Side-chain recognition between a nanobody and a bacterial nucleotidyltransferase domain

The target is a bacterial polymerase beta nucleotidyltransferase domain-containing protein.

Target sequence: MNEKEKNNLIKKIAKRYSLRLLLLFGSQVEGKNLHSESDFDVAYLSAKKLTLRQETRMMLELSPYFRSENIDLVNLKEASPLLFYSVFQKCKVIYQENDLIFPSYRVYSFKKYIEAKPLYELKFQRFKEKIKTY

Starting nanobody, numbered sequentially along its chain: QVQLQESGGGLVQAGGSLRLSCAVSGSSVKDNVNGWYRQAPGKQREFVASIGTFGYTIYRDSVKGRFTISRDNAKNTVYLQMNSLKPEDTAVYYCNARTPSPSRPGSLYSYWGQGTQVTVSS

Predicted starting complex, target first:
Amino acid sequence: MNEKEKNNLIKKIAKRYSLRLLLLFGSQVEGKNLHSESDFDVAYLSAKKLTLRQETRMMLELSPYFRSENIDLVNLKEASPLLFYSVFQKCKVIYQENDLIFPSYRVYSFKKYIEAKPLYELKFQRFKEKIKTY
Amino acid sequence: QVQLQESGGGLVQAGGSLRLSCAVSGSSVKDNVNGWYRQAPGKQREFVASIGTFGYTIYRDSVKGRFTISRDNAKNTVYLQMNSLKPEDTAVYYCNARTPSPSRPGSLYSYWGQGTQVTVSS
Repeated sequence: MNEKEKNNLIKKIAKRYSLRLLLLFGSQVEGKNLHSESDFDVAYLSAKKLTLRQETRMMLELSPYFRSENIDLVNLKEASPLLFYSVFQKCKVIYQENDLIFPSYRVYSFKKYIEAKPLYELKFQRFKEKIKTY
Repeated sequence: QVQLQESGGGLVQAGGSLRLSCAVSGSSVKDNVNGWYRQAPGKQREFVASIGTFGYTIYRDSVKGRFTISRDNAKNTVYLQMNSLKPEDTAVYYCNARTPSPSRPGSLYSYWGQGTQVTVSS
């Protein structure tokens, strides 16, 4: 499948589900796919709330793109702060609504991570001495 | 229960054409991602073509321009038109239907046919 065909398929999926962001993360990004049954971990951000039925349909429609039935969808709006942050640390952008979506949410993911770790965050700030309170 | 039955395989000379059919029961083809895969002796099963719920088609590079996947919703059947056949296309061809799981919300399931032999002689 060439780049034009990939882009056209992804644009259709993004329009149907009001996607702002679609990311590949996990084992398919961090290393070789050494297992034939390895999952494709896919994170998404939508402008609307998707039902489980809609998420399953989106997974089905993405399956030809990955040539796999083994897809795990993660809704970024419902991800824990740690998971949200980890997705943005190492991922491949499949789709973004505009050139600012991914960079903006990556910064936001770090902010949410810091807010979720008050004790560790306080210790980190003291060691760094780069934070205004110290 | 979803069942898939391939037909239309056979022996053909290089440069010839075949049309494979996959009759589907227990599910509507319009609601599935349908595909064709093939497996030659001693090799792993490989992707050939798929048609999504939008009607969008995807092909293996080596068959693009020679093979056409399609479906007929009224007959609940998926087709693979194979033109300009080469000896390297010799394989067992399997149809596949991928659906949302009927019993597990949020999961997909794949159904496979038993396969049909395509042999291309030089």

All structures and outcomes here come from computed predictions, and no affinity has been measured.

1. The starting design is the first template, and it receives R98Y/P105G/L108G in CDR3. Arg98 forms a salt bridge with target Glu69 and a hydrogen bond to Ser63, Pro105 grazes target Leu52, and Leu108 rests on target Met59 and Leu60. The variant ranks far worse, with no reliable binding pose. Two glycines may loosen the loop while removing hydrophobic surface, although the three mutations cannot be separated.

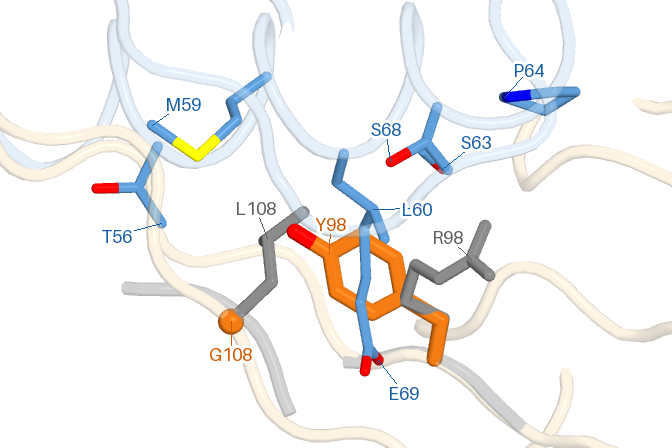
R98Y/L108G on the template's pose near target Met59, Leu60 and Glu69, with old side chains gray, new ones orange and target residues blue. Only one of the repeated predictions is pictured each time, with dashes for its possible hydrogen bonds; only those that persist from model to model count as bonds in the text.

2. G106N/L108Y/S110G alters the same loop. Gly106 lies lightly against target Leu52, Thr56 and Met59, Leu108 covers target Met59 and Leu60, and Ser110 hydrogen-bonds to target Glu69. The set is predicted to be very harmful. No dependable complex emerges; larger residues at 106 and 108 may crowd the target helix.

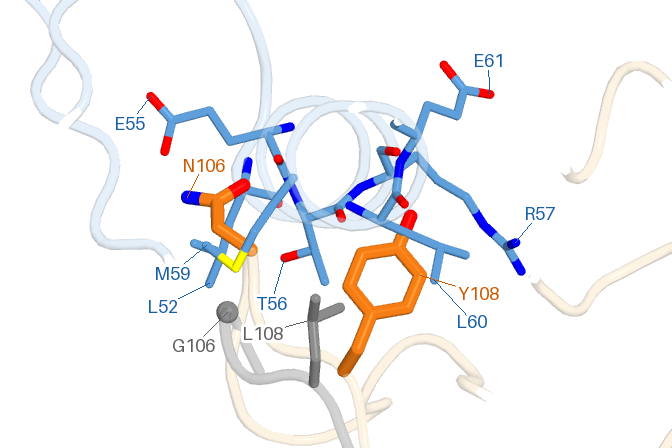
G106N/L108Y on the template's pose beside target Leu52, Thr56, Met59 and Leu60.

3. V33I/I58W enlarges two nonpolar residues. Val33 in CDR1 meets target Leu60 and Pro64, while Ile58 in CDR2 meets target Met1 and Pro64. The pair is predicted to destabilize the complex severely. The pose becomes uncertain, possibly because added bulk on both sides of target Pro64 cannot be accommodated.

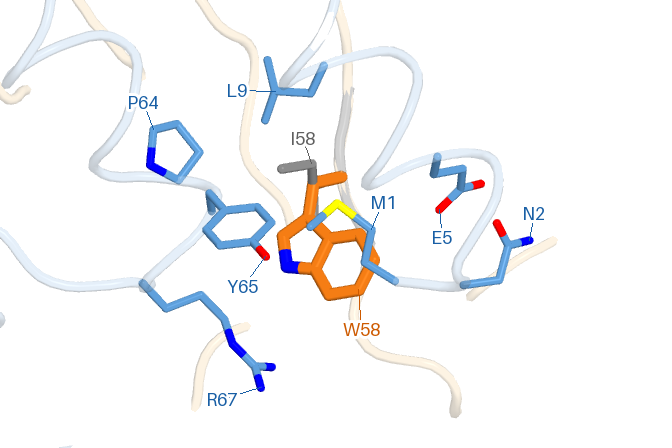
I58W on the template's pose near target Met1, Pro64 and Arg67.

4. I58F/S110R replaces the isoleucine against target Met1 and Pro64 and the serine bonded to target Glu69. This design ranks far worse. Arginine could in principle pair with the glutamate, but without a trustworthy pose there are no contacts to show which mutation is responsible.

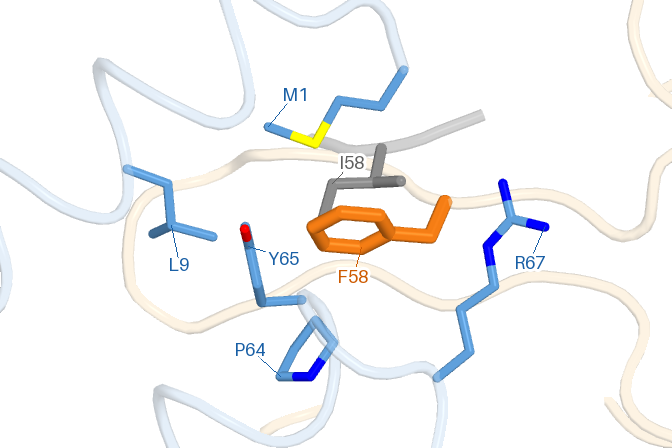
I58F with target Met1, Leu9, Pro64 and Arg67.

5. In R98L/P100V, Arg98 is the residue that lies on target Leu60 and bonds to Ser63 and Glu69, and Pro100 sits against target Thr56, Arg57 and Leu60. The variant is predicted to bind more tightly and becomes the template. Leu98 keeps contact with target Leu60 and Glu69, Val100 settles on target Thr56, and binder Asp31 gains a salt bridge to target Arg57. An exposed ion pair often contributes little once desolvation is paid for, so nonpolar contact may serve better at 98, though the credit belongs to both mutations together.

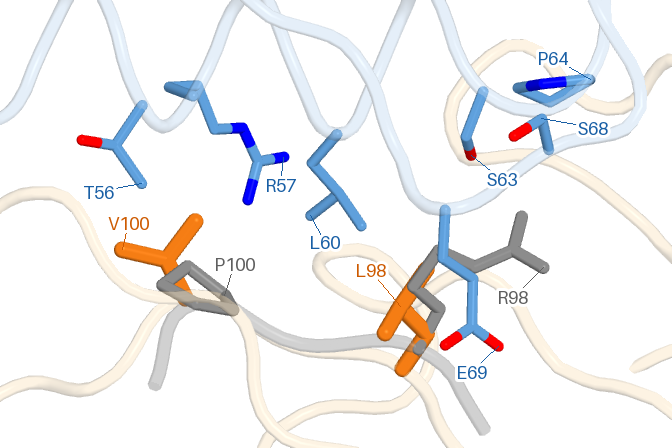
R98L/P100V among target Thr56, Leu60, Ser63 and Glu69.

6. D31E/F54V involves Asp31 in CDR1, paired with target Arg57, and Phe54 in CDR2, which spans target Leu9, Lys12, Ile13, Arg16 and Glu61. Binding is predicted to be much weaker. Glu31 preserves both the salt bridge and the backbone hydrogen bond, whereas Val54 only skims the ring's former site. Lost packing at 54 is therefore the likelier cause.

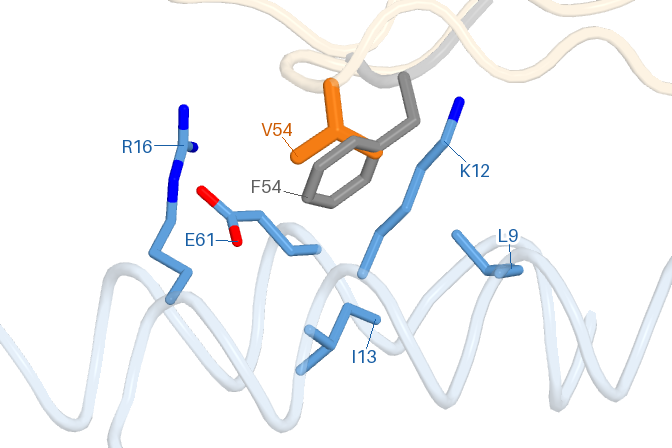
F54V facing target Leu9, Lys12, Ile13, Arg16 and Glu61.

7. G106F/S107E changes adjacent CDR3 residues. The Gly106 backbone hydrogen-bonds to target Thr56, which Ser107 just brushes. The result ranks far worse. Phe106 reaches target Leu52 and Arg53 but loses the hydrogen bond, and Glu107 finds no charged partner. Glycine may permit a loop shape that larger residues strain.

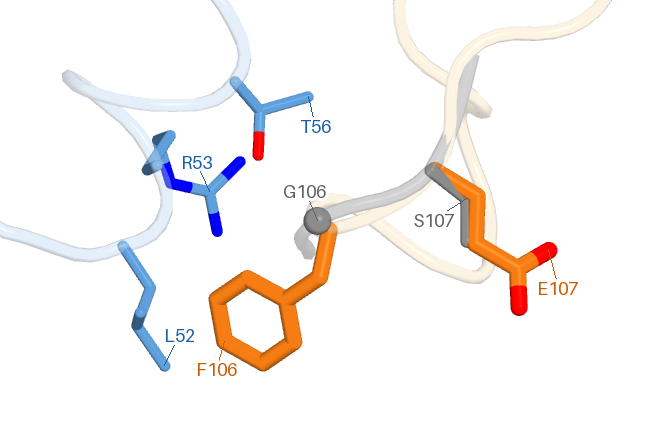
G106F/S107E beside target Leu52, Arg53 and Thr56.

8. I58V/V100Q shortens Ile58, now against target Pro64 and Arg67, and lengthens Val100, on target Thr56. The pair is predicted to be harmless, with no clear gain, and the template stays. Val58 touches target Met1 and Arg67, while Gln100 retains target Thr56 and hydrogen-bonds to the Arg53 backbone. Position 100 appears to tolerate a polar side chain that finds a partner.

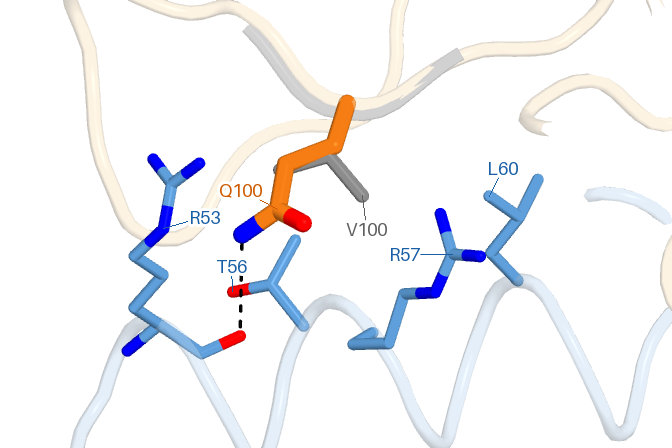
V100Q near target Arg53, Thr56, Arg57 and Leu60.

9. K30S/L98R/V100I affects Lys30, at the fringe of target Arg57, Leu98, on target Leu60 and Glu69, and Val100, on target Thr56. The variant is predicted to bind more weakly. Ser30 makes no lasting contact, Arg98 recovers its bonds to target Ser63 and Glu69, and Ile100 spreads over target Arg53, Thr56 and Arg57. However, binder Val33, Gly106 and Leu108 lose their respective contacts with target Pro64, Thr56 and Met59. The added interactions may come at the expense of the surrounding fit.

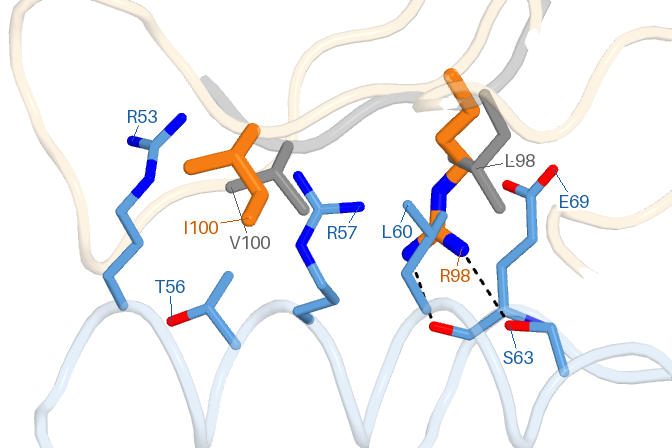
L98R/V100I with target Arg53, Thr56, Ser63 and Glu69.

10. F54I/L108T exchanges the ring lying among target Leu9, Lys12, Ile13, Arg16 and Glu61 and the leucine on target Met59 and Leu60. Strong destabilization of the complex is predicted, and no credible pose remains. Both replacements are smaller and β-branched, so two hydrophobic patches are probably underfilled at once.

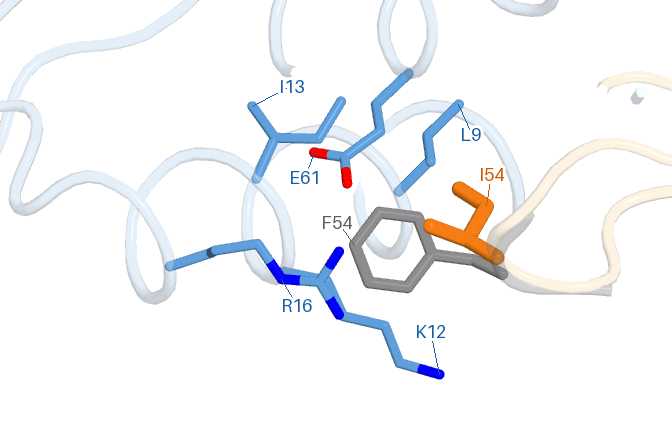
F54I on the template's pose near target Leu9, Ile13 and Arg16.

11. D31R/T53S/I58N changes Asp31, the partner of target Arg57; Thr53, loosely beside target Arg57, Leu60 and Glu61; and Ile58, on target Pro64 and Arg67. It ranks far worse and cannot be placed reliably. Arg31 would put like charges together, and Asn58 would bring an amide to a nonpolar contact; either could contribute.

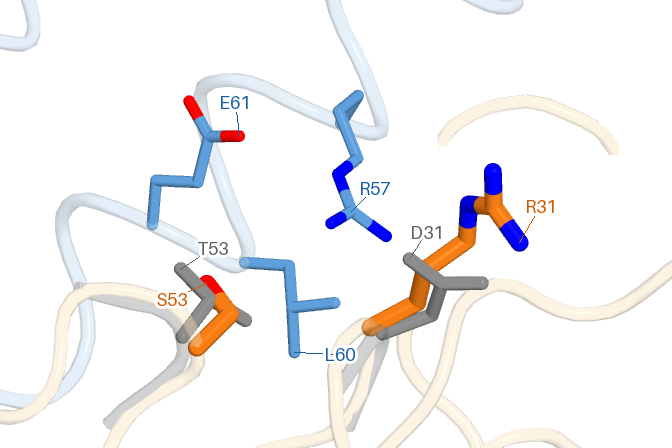
D31R/T53S on the template's pose by target Arg57, Leu60 and Glu61.

12. I58F/S103R/S107T again changes the isoleucine on target Pro64 and Arg67, along with Ser103, which has no stable partner, and Ser107, at the edge of target Thr56. The combination is predicted to stabilize the complex and is adopted as the template. Phe58 packs against target Glu5, Lys6, Leu9 and Pro64, and binder Phe47 regains target Arg67, although binder Asp31 loses its salt bridge and Phe54 leaves target Ile13. Arg103 and Thr107 add no contacts, so the broad ring probably supplies the gain. The poor result with I58F in trial 4 may thus reflect S110R or the earlier CDR3.

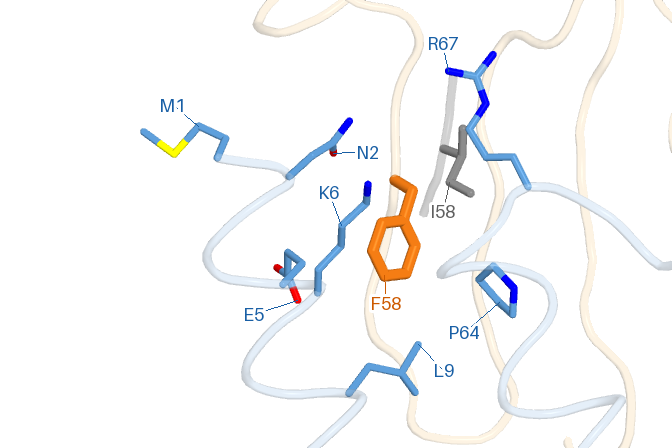
I58F among target Glu5, Lys6, Leu9 and Pro64.

13. Y56L/V100P replaces Tyr56 in CDR2, which lies along target Glu5, Asn8, Leu9 and Lys12, and Val100, on target Thr56 and Leu60. The ranking is essentially unchanged, and the template is retained. Leu56 keeps all of those partners except Glu5, and Pro100 matches the contacts of valine. Binder Lys64 gains a salt bridge to target Glu5, while Phe58 lets go of target Lys6. An aromatic ring seems unnecessary at 56.

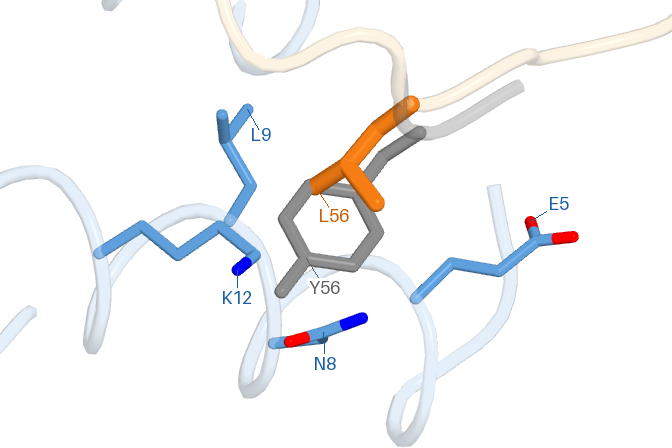
Y56L along target Glu5, Asn8, Leu9 and Lys12.

14. Y56Q/G106L alters that same tyrosine and the glycine whose backbone bonds to target Thr56. The mutations are predicted to be harmful. Leu106 keeps the bond and adds target Leu52, but Gln56 makes only glancing contact with target Asn8 and Lys12. Lost nonpolar cover over target Leu9 is a plausible cause, although replacing the glycine may also cost something.

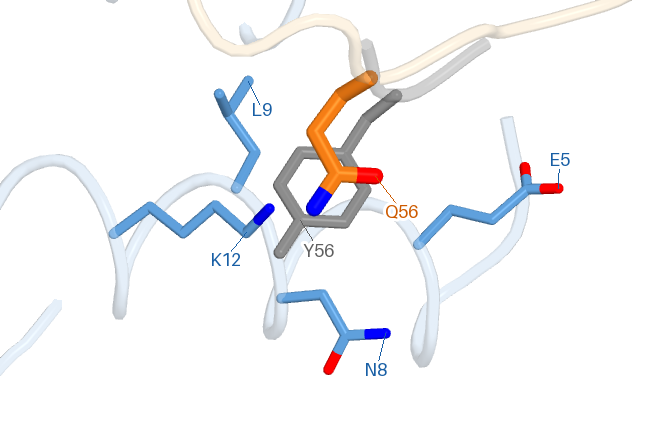
Y56Q with target Glu5, Asn8, Leu9 and Lys12.

15. Y56I/P102E pairs another substitution of Tyr56, along target Glu5 to Lys12, with one at Pro102 in CDR3, whose backbone hydrogen-bonds to target Arg53. Tighter binding is predicted, and this becomes the template. Ile56 retains all four of the tyrosine's partners, Glu102 forms a salt bridge with target Arg53, and binder Phe54 returns to target Ile13. Compact packing and complementary charge may both help.

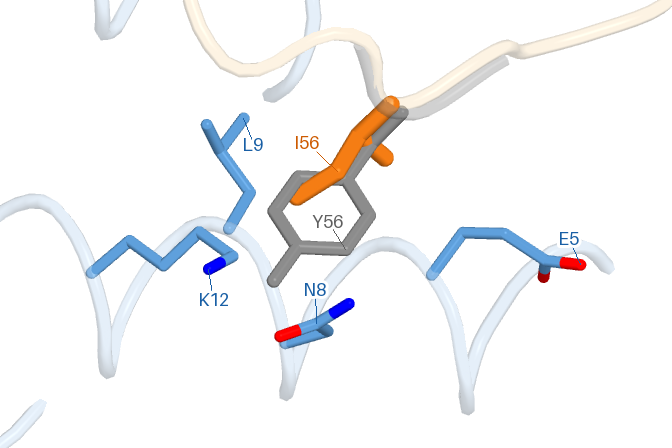
Y56I against target Glu5, Asn8, Leu9 and Lys12.

16. T53I/T57S/S110A changes three residues with only faint contacts: Thr53 with target Arg16, Leu60 and Glu61, Thr57 with target Glu5, and Ser110 with target Glu69. The variant ranks about level with the template, which is kept. Ile53 now packs against target Leu60 and Glu61, but binder Leu98 loses Leu60, so one contact may simply replace another. Ser57 and Ala110 remain peripheral.

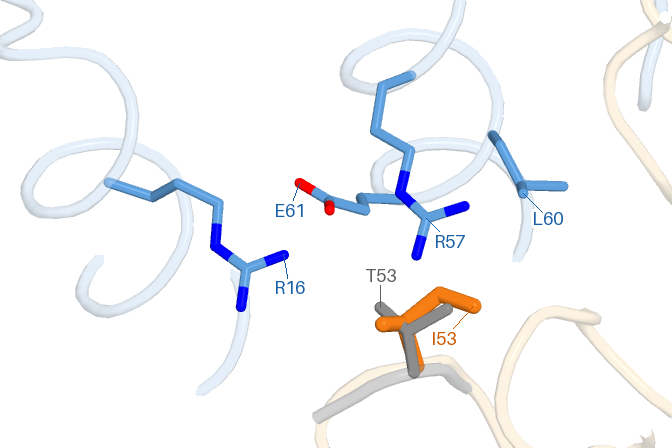
T53I near target Arg16, Arg57, Leu60 and Glu61.

The best design is that of trial 15, carrying Y56I/I58F/R98L/P100V/P102E/S103R/S107T. It ranks far better than the start, and its interface is predicted with confidence.

Final sequence: QVQLQESGGGLVQAGGSLRLSCAVSGSSVKDNVNGWYRQAPGKQREFVASIGTFGITFYRDSVKGRFTISRDNAKNTVYLQMNSLKPEDTAVYYCNALTVSERRPGTLYSYWGQGTQVTVSS

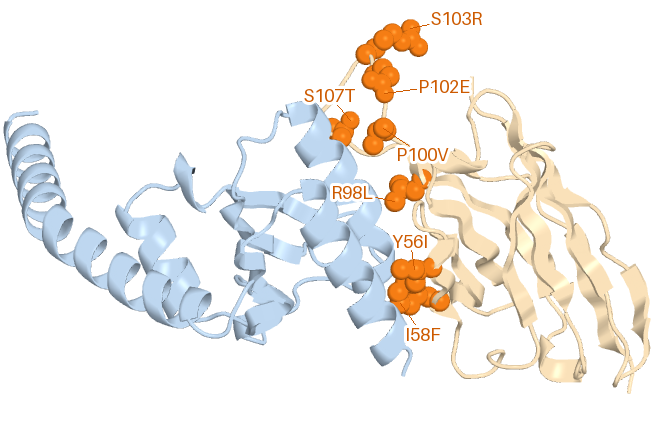
The final complex, with the target pale blue, the binder pale orange and side chains that differ from the start shown as orange spheres.

The predictions favor a largely hydrophobic binder surface laid across the target's helices. In CDR2, they favor Phe54 over target Leu9 and Ile13, a nonpolar residue such as Ile56 along target Glu5 to Lys12, and, with the revised CDR3, Phe58 between target Leu9 and Pro64. Binder Val33, Leu98, Val100 and Leu108 surround target Leu60, with some latitude at 100, and framework Phe47 meets target Arg67. Polar support comes from binder Glu102 paired with target Arg53 and from the backbones of binder Asp31, Tyr59 and Gly106.

Designs rank worse when they shrink Phe54, replace Leu108 or Gly106, or place an amide at 56 or 58, a positive charge at 31 or an arginine at 110. Each of these occurs alongside other mutations, so they are cautions rather than isolated effects. Overall, the predictions favor keeping the nonpolar patches filled, and extra polar bonds do not appear to make up for a poorer fit.